# A nanobody against an acidic helical face

How do you grip a protein surface that is mostly carboxylates and small side chains? That was the problem posed by this DinB family protein, whose helices offered glutamates and aspartates interspersed with alanines, serines and an exposed isoleucine. Charged groups here are comfortable in water, and a binder must compensate for any water it displaces.

The target sequence: MSETDPEKLAERYIAAVDAFDERMRSVPSELVDYRENSESWSARDIALHVADVDQLLGLRLRQILSDESPNLAAINTSANILRLRKARVDRALALEILASTSAMNAALVEILTPDEIARKGHHPHGHDVTAGDIAVFLAMHIEAHVKQIARVLKAAQAR

The starting nanobody: QVQLQESGGGLVQPGGSLRLSCAASGFTDGLAAMGWFRQAPGKEREFVAASNWRFGTTNYADSVKGRFTISTDNAKNTVYLQMNSLNSGDTAVYYCAARRNPYVRVERPRYYRYWGQGTQVTVSS

Structure prediction before any mutation:
């Protein structure tokens, strides 16, 4: 019943993934690369970023569950988006990666015990996070980007 | 948004047969699986059957194996449930469900994003 119920966390996360998939597929192919300016992301950029971060958060979850107080993995997500854009990775691949990684991450989340939920890792920014925090972040990150796709598409259609 | 519409429910005698259908409409691009769940009064919603056309697989709850068959027509947006050898334990509201992720567990109702309104099946002598 709380946000820390592992089965409810997994449900929220998978619902967010499905919403993201639906919204991303709805972006017309002629608009998928639209950017408001050189500092903005396109819908394609958002898909690539979400797939990347899902993998990163999934790795951090596994680190916390398998190691004692691990130093959690880090990547420069902004720099990585530039590389993925240059590589011309299609949104379809990003959606496929997200569907598969999220299913495995959700399977781990739904069986978290109270002790596991409280297990800690050391975040790159110098504070501790728990496996429970990662489980919430898996969903919240995607939820935010669903809203971002809607804004980008609206801007693209208004031009 | 995806809308699901069930049909084919009704009253049937023990040992009889019934065929349910469920049509998906709206933005159906990317749907990967559809299935059936049921809920008897005072009980939790339970898995009945699912078709994952992404991988060409079907799954059945043990309580219905050999009696129920899930199928699709050539259009991937309609699923059918043929229910044979019905007994009183099959009385329930039957719900169609759909999702986009082909990899998550098929029997977990919480992993289905889209749901129909339900159709009543009553097995009574």
């Amino acid at each position: 019943m709380s946000e820390t119920d592992p089965e409810k966390l997994a449900e929220r996360y998978i619902a967010a993934v499905d919403a993201f998939d639906e919204r991303m597929r709805s972006v017309p192919s002629e608009l998928v690369d639209y950017r408001e300016n050189s500092e903005s992301w396109s819908a394609r950029d958002i898909a690539l970023h979400v797939a990347d971060v899902d993998q990163l958060l999934g790795l951090r979850l596994r680190q916390i569950l398998s190691d004692e107080s691990p130093n959690l993995a880090a990547i420069n997500t902004s720099a990585n988006i530039l590389r993925l854009r240059k590589a011309r990775v299609d949104r379809a691949l990003a959606l496929e990666i997200l569907a598969s990684t999220s299913a495995m991450n959700a399977a781990l989340v739904e069986i978290l015990t109270p002790d596991e939920i409280a297990r800690k890792g050391h975040h790159p920014h110098g504070h501790d996070v728990t496996a429970g925090d990662i489980a919430v972040f898996l969903a919240m990150h995607i939820e935010a980007h669903v809203k971002q796709i809607a804004r980008v598409l609206k801007a693209a259609q208004a031009r | 948004q995806v809308q699901l519409q069930e049909s084919g429910g009704g009253l049937v005698q023990p040992g009889g047969s019934l065929r349910l259908s469920c049509a998906a409409s709206g933005f159906t691009d990317g749907l990967a699986a559809m299935g059936w769940f049921r809920q008897a009064p005072g009980k939790e919603r339970e898995f009945v059957a699912a078709s994952n056309w992404r991988f060409g697989t079907t799954n059945y709850a043990d309580s219905v194996k050999g009696r129920f068959t899930i199928s699709t027509d050539n259009a991937k947006n309609t699923v059918y449930l043929q229910m044979n050898s019905l007994n009183s334990g099959d009385t329930a509201v039957y719900y169609c469900a759909a999702r986009r992720n082909p990899y998550v567990r098929v029997e977990r109702p919480r992993y289905y994003r889209y749901w129909g309104q339900g159709t009543q099946v009553t097995v009574s002598s």

Nothing was measured: the structures were computed, and every binding outcome was inferred from them. Numbering runs sequentially along each chain, not by an antibody scheme. A script chose the mutations, always applying them to the nanobody that was the best design so far.

## 1. Positions 27, 108 and 113

We begin with p.Phe27Tyr, p.Arg108Tyr and p.Arg113Met. In CDR1, Phe27 lay against target Glu22, Arg25 and Ser26. In CDR3, Arg108 paired with target Glu7 and Glu110, and Arg113 with Glu22.

This mutant was predicted to leave the binder far less able to bind. It could not be placed reliably on the target, so the cause remained unclear.

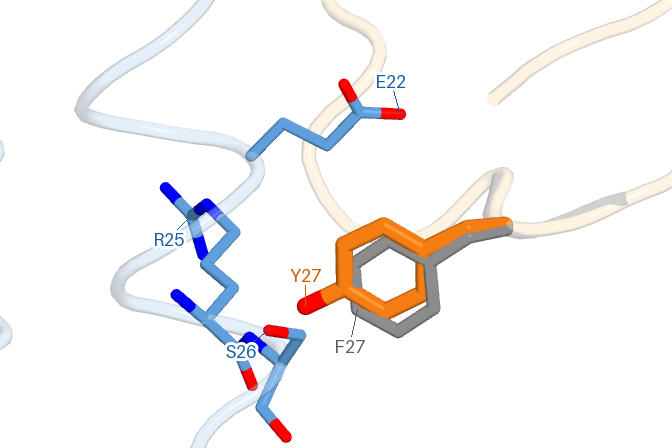
Here p.Phe27Tyr is overlaid on the earlier pose near Glu22, Arg25 and Ser26, with the old side chain gray, the new orange and target residues blue. Dashes in these pictures mark polar contacts in a single prediction; the discussion ignores those that don't recur across predictions.

## 2. Positions 27, 100 and 111

Next, p.Phe27Tyr joined p.Arg100Lys and p.Tyr111Arg in CDR3. Arg100 had formed salt bridges with target Asp21 and Glu22. Tyr111 had covered target Ala10 and Ile14 and hydrogen-bonded to Glu110.

Predicted recognition was much poorer than in the best design so far, again without a dependable pose. The recurring tyrosine at 27 was a suspect, though never tested alone.

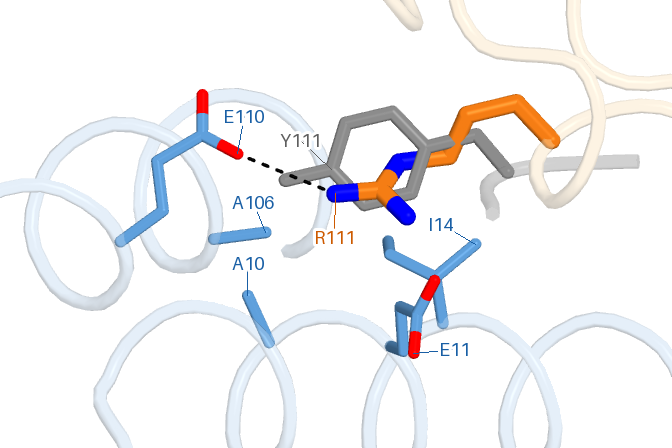
The p.Tyr111Arg site is shown with target Ala10, Ile14 and Glu110.

## 3. Positions 30 and 100

This mutant combined p.Gly30Arg, where glycine had only grazed target Arg25, with p.Arg100Gly, at the arginine spanning target Asp18, Asp21 and Glu22.

Following these mutations, modelled binding was essentially unaltered. Gly100 made no lasting contact, Arg30 leaned on target Arg25 despite their like charges, and Phe27 lost its contacts. Closer packing by the binder's Arg108 and Tyr111 may have compensated. The starting design stayed.

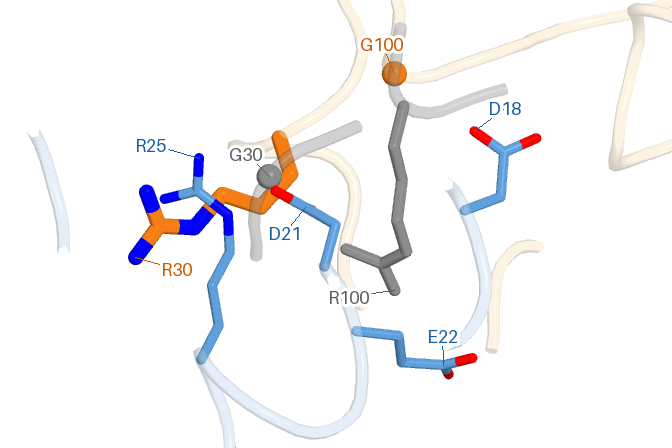
Mutations p.Arg100Gly and p.Gly30Arg appear with target Asp18, Asp21, Glu22 and Arg25.

## 4. Positions 101 and 103

Then came p.Asn101Thr and p.Tyr103Ile in CDR3. Asn101 had hydrogen-bonded to target Ser102 and the Ala99 backbone. Tyr103 had bonded to target Glu96 while resting on Ala99 and Ser100.

The pair was expected to make the binder less able to bind. Thr101 moved to target Val17, Asp18 and Asp21, and Ile103 to Ile14, suggesting that the loop had lost its anchorage on one helix.

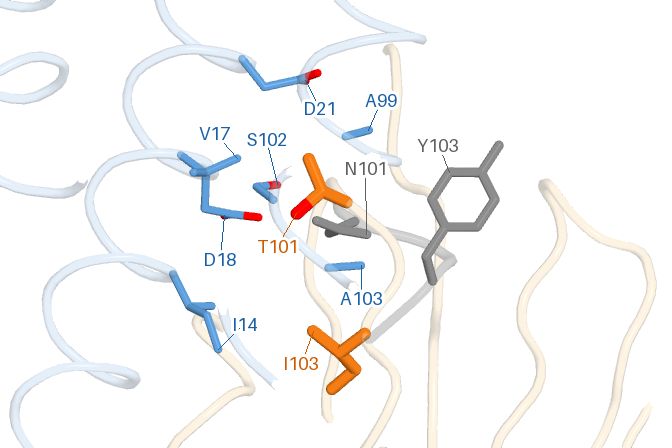
Mutations p.Asn101Thr and p.Tyr103Ile are drawn with target Ile14, Val17, Asp21, Ala99 and Ser102.

## 5. Positions 30, 100 and 102

Here we had p.Gly30Pro, p.Arg100Asn and p.Pro102Phe. Arg100 was salt-bridged, whereas Gly30 and Pro102 merely brushed target Arg25 and Ala99, respectively.

Computed recognition was far poorer, and no trustworthy pose emerged. Glycine allows unusual backbone angles and proline restricts them, so distorted loops were one possible explanation.

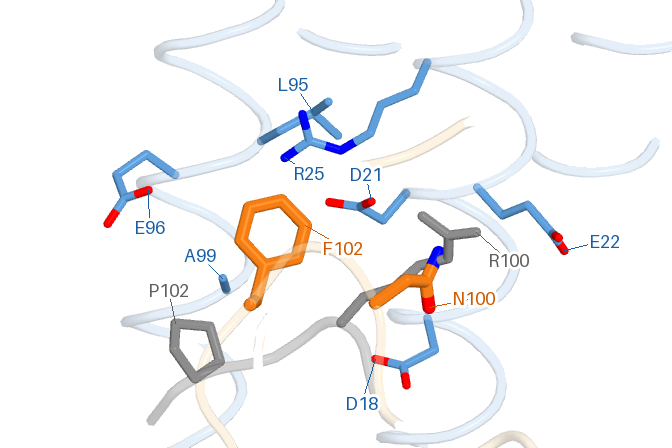
Mutations p.Arg100Asn and p.Pro102Phe are superimposed on the earlier pose near target Asp21, Glu22 and Ala99.

## 6. Positions 111 and 114

With p.Tyr111Asp and p.Tyr114Arg, CDR3 exchanged the ring over target Ala10 and Ile14 and a hydrogen-bond donor to target Glu22.

Predicted binding afterwards was about the same. Asp111 scarcely reached target Ile14, but Arg114 formed a salt bridge with Glu22, and Arg113 gained one with Asp18. Ion pairs perhaps offset the lost packing. The mutant was not kept.

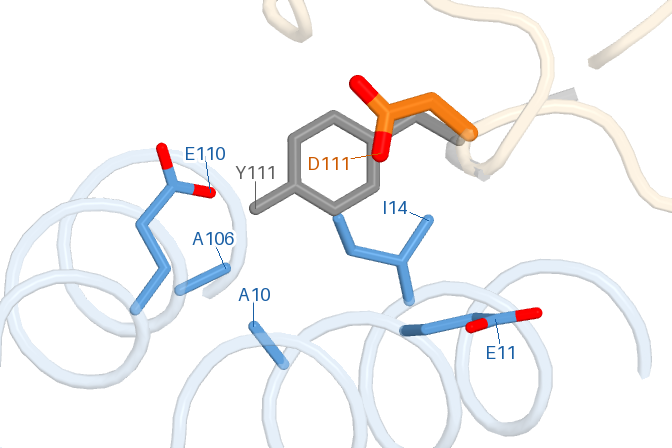
The p.Tyr111Asp site is shown with target Ala10, Ile14 and Glu110.

## 7. Positions 103 and 111

Mutations p.Tyr103Phe and p.Tyr111Leu replaced the tyrosines that hydrogen-bonded to target Glu96 and Glu110, respectively.

The models left this binder less able to bind. Phe103 still touched target Ala99 and Ser100, and Leu111 touched Ile14, but both hydrogen bonds were gone. Greasy side chains probably served these glutamates poorly, although the two losses could not be separated.

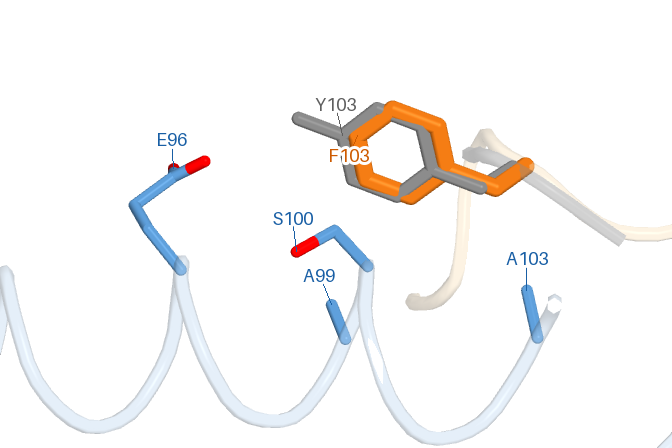
Mutation p.Tyr103Phe appears beside target Glu96, Ala99 and Ser100.

## 8. Positions 100 and 104

Now p.Arg100Asn, at the arginine bridging target Asp21 and Glu22, accompanied p.Val104Ser, at a CDR3 valine nestled against target Ile14 and Ala103.

Predicted recognition roughly equalled that of the best design so far, which stayed. Asn100 hydrogen-bonded to target Asp21, while Ser104 only skimmed Ala103. Exposed salt bridges often contribute little, which might explain this tolerance. Asn100 alone seemed unlikely to account for mutant 5.

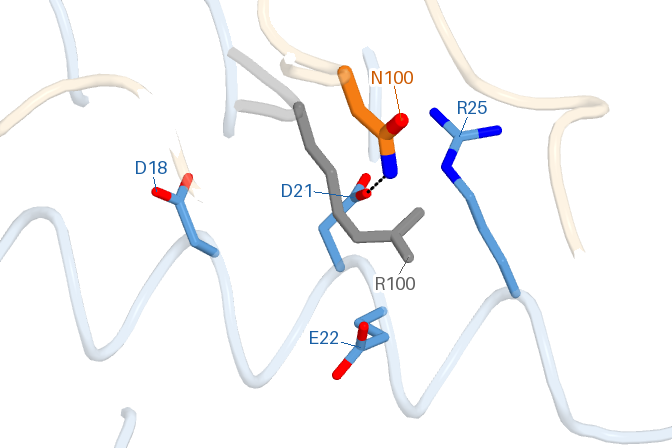
Mutation p.Arg100Asn faces target Asp18, Asp21, Glu22 and Arg25.

## 9. Positions 108 and 113

Consider p.Arg108Lys with p.Arg113Phe. Arg108 had paired with target Glu7 and Glu110; Arg113 had lain along Asp18 and Ala19 and paired with Glu22.

Following these mutations, predicted binding was enhanced, and both were carried forward. Lys108 had no stable partner, but Phe113 settled onto target Ile14, Ala15 and Asp18. The binder's Arg110 picked up target Glu110, and Arg100 paired with Asp18. Plausibly, the ring buried nonpolar surface while other arginines satisfied the acids.

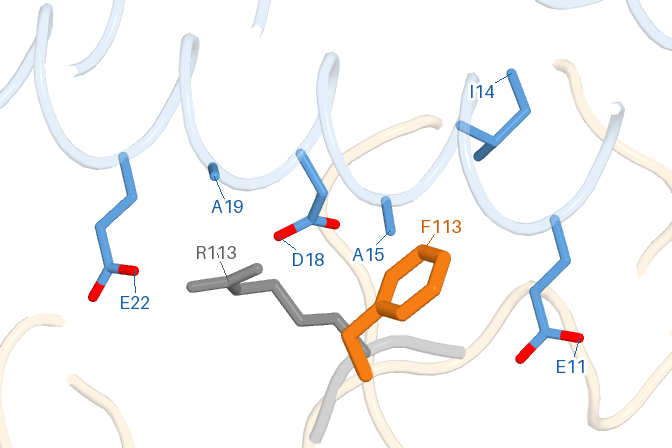
Mutation p.Arg113Phe is shown with target Ile14, Ala15, Asp18 and Glu22.

## 10. Positions 33 and 55

Mutations p.Ala33Val in CDR1 and p.Phe55Leu in CDR2 changed residues that had no sustained contact with the target.

The mutant was predicted to be better able to bind, and became the best design so far. Neither new side chain engaged the target, so the contacts did not explain the gain.

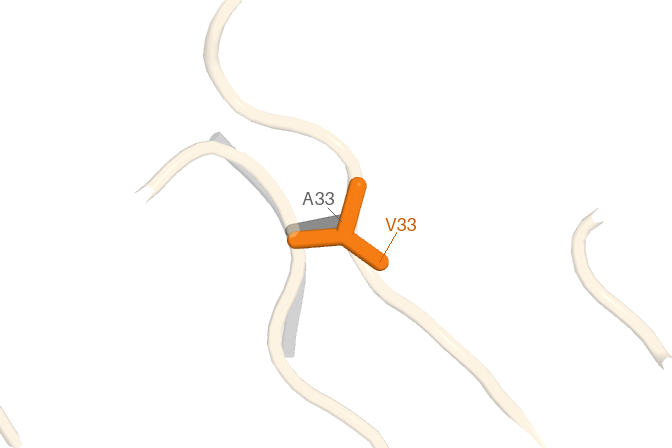
The p.Ala33Val site has no target residue near enough to draw.

## 11. Positions 100, 104 and 114

Next were p.Arg100Asn, p.Val104Ile and p.Tyr114His. By now Arg100 paired with target Asp18 and Glu22, Val104 still met Ile14 and Ala103, and Tyr114 hydrogen-bonded to Asp18.

Modelled recognition was poorer than in the best design so far. Asn100 bonded to target Asp18 and Asp21, Ile104 kept valine's partners, and His114 turned to Glu22, while the binder's Phe27 disengaged. Since Asn100 had been tolerated earlier, the companion mutations or the changed background may have mattered.

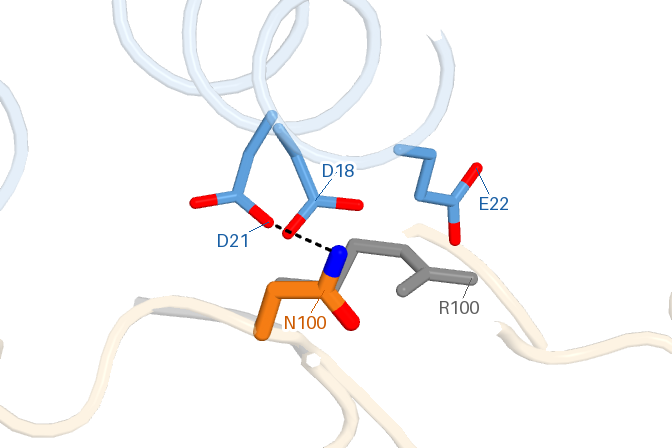
Mutation p.Arg100Asn is drawn with target Asp18, Asp21 and Glu22.

## 12. Positions 29, 31 and 105

This mutant carried p.Asp29Glu and p.Leu31Ile in CDR1, and p.Arg105Pro in CDR3. Asp29 had just reached target Arg25, Leu31 had no regular partner, and Arg105 had paired with target Glu110.

Computed binding was enhanced, and all three were kept. The longer Glu29 rested against target Arg25. Ile31 and Pro105 made no persistent contact, but Lys108 took up the bridge to Glu110. Added reach or a stiffer CDR3 could have helped.

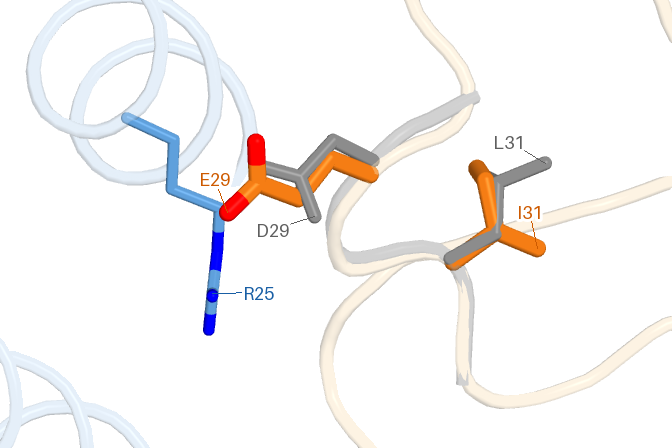
Mutations p.Asp29Glu and p.Leu31Ile appear with target Arg25.

## 13. Positions 100, 103 and 114

Mutations p.Arg100Ser, p.Tyr103Arg and p.Tyr114Phe altered the binder's links to target Asp18 and Glu22, to Glu96, and to Asp18, respectively.

The binder was expected to be far less able to bind, and no credible pose was found. Disturbing polar anchors on both helices at once may have been too much.

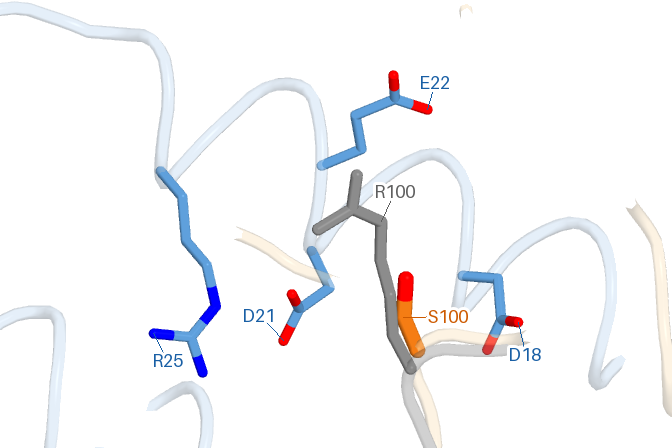
The p.Arg100Ser site is shown with target Asp18, Asp21, Glu22 and Arg25.

## 14. Positions 27 and 114

Here p.Phe27Gln replaced the ring against target Glu22, Arg25 and Ser26, and p.Tyr114Arg replaced the ring bonded to target Asp18.

Predicted recognition was much poorer. Gln27 hardly met target Glu22, Arg114 found no partner, and the binder's Gln1, Glu29 and Arg100 lost contacts too. Arg114 had been tolerated in mutant 6, casting suspicion on Gln27, although Tyr114 had since changed partners.

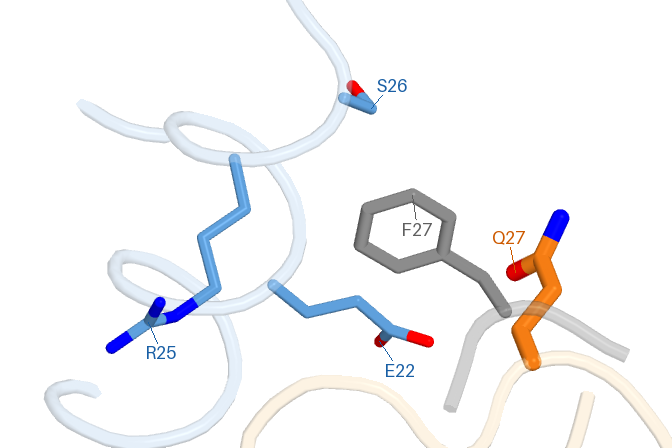
Mutation p.Phe27Gln is drawn beside target Glu22, Arg25 and Ser26.

## 15. Positions 99, 100 and 113

Take p.Arg99Lys, p.Arg100His and p.Phe113Ala, all in CDR3. Arg99 had grazed target Asp18, Arg100 had paired with Asp18 and Glu22, and Phe113 had covered Ile14, Ala15 and Asp18.

Following these mutations, predicted binding was reduced. Lys99 remained peripheral, and His100 kept arginine's packing but traded salt bridges for a hydrogen bond to target Asp21. Ala113 left the nonpolar patch, and the binder's Tyr114 lost Asp18. Removing the ring was a plausible cause, though not isolated.

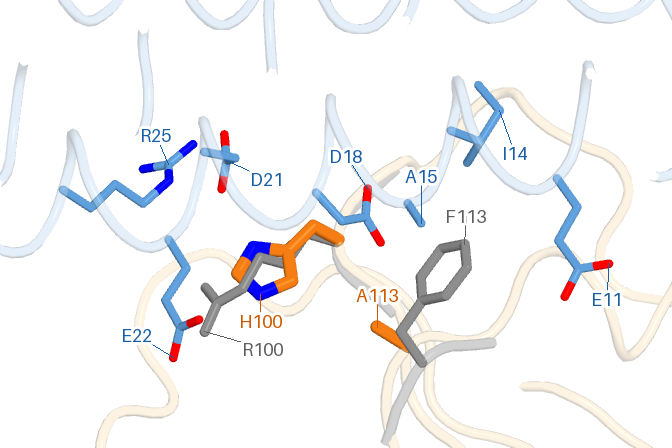
Mutations p.Arg100His and p.Phe113Ala appear with target Ile14, Ala15, Asp18, Asp21 and Glu22.

## What the predictions favored

The best design overall was mutant 12, with a confidently modelled interface and far better predicted binding than the start. It carried p.Asp29Glu, p.Leu31Ile, p.Ala33Val, p.Phe55Leu, p.Arg105Pro, p.Arg108Lys and p.Arg113Phe.

Its sequence: QVQLQESGGGLVQPGGSLRLSCAASGFTEGIAVMGWFRQAPGKEREFVAASNWRLGTTNYADSVKGRFTISTDNAKNTVYLQMNSLNSGDTAVYYCAARRNPYVPVEKPRYYFYWGQGTQVTVSS

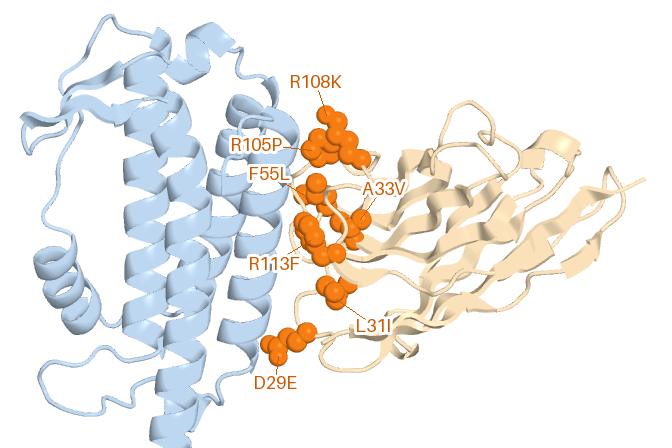
The final complex shows the target in pale blue, the binder in pale orange and the changed side chains as orange spheres.

So what did this target want? The predictions favored nonpolar cover for target Ile14 and its neighboring alanines, supplied by the binder's Val104, Tyr111 and Phe113. They favored hydrogen-bond donors on the binder: Tyr103 for target Glu96, Tyr111 for Glu110, Tyr114 for Asp18 and Asn101 for Ala99 and Ser102. Around these, the binder's Arg54, Arg100, Lys108 and Arg110 met carboxylates, while Phe27 and Glu29 flanked target Arg25.

The changes to avoid were replacements of the binder's Phe27 or Tyr103, which always accompanied weaker predicted binding, though never as lone mutations. Positions 100, 104 and 111 were sometimes forgiving. Nor did the predictions simply reward positive charge: the final design had shed arginines, keeping partners for the acids while covering the nonpolar surface between them.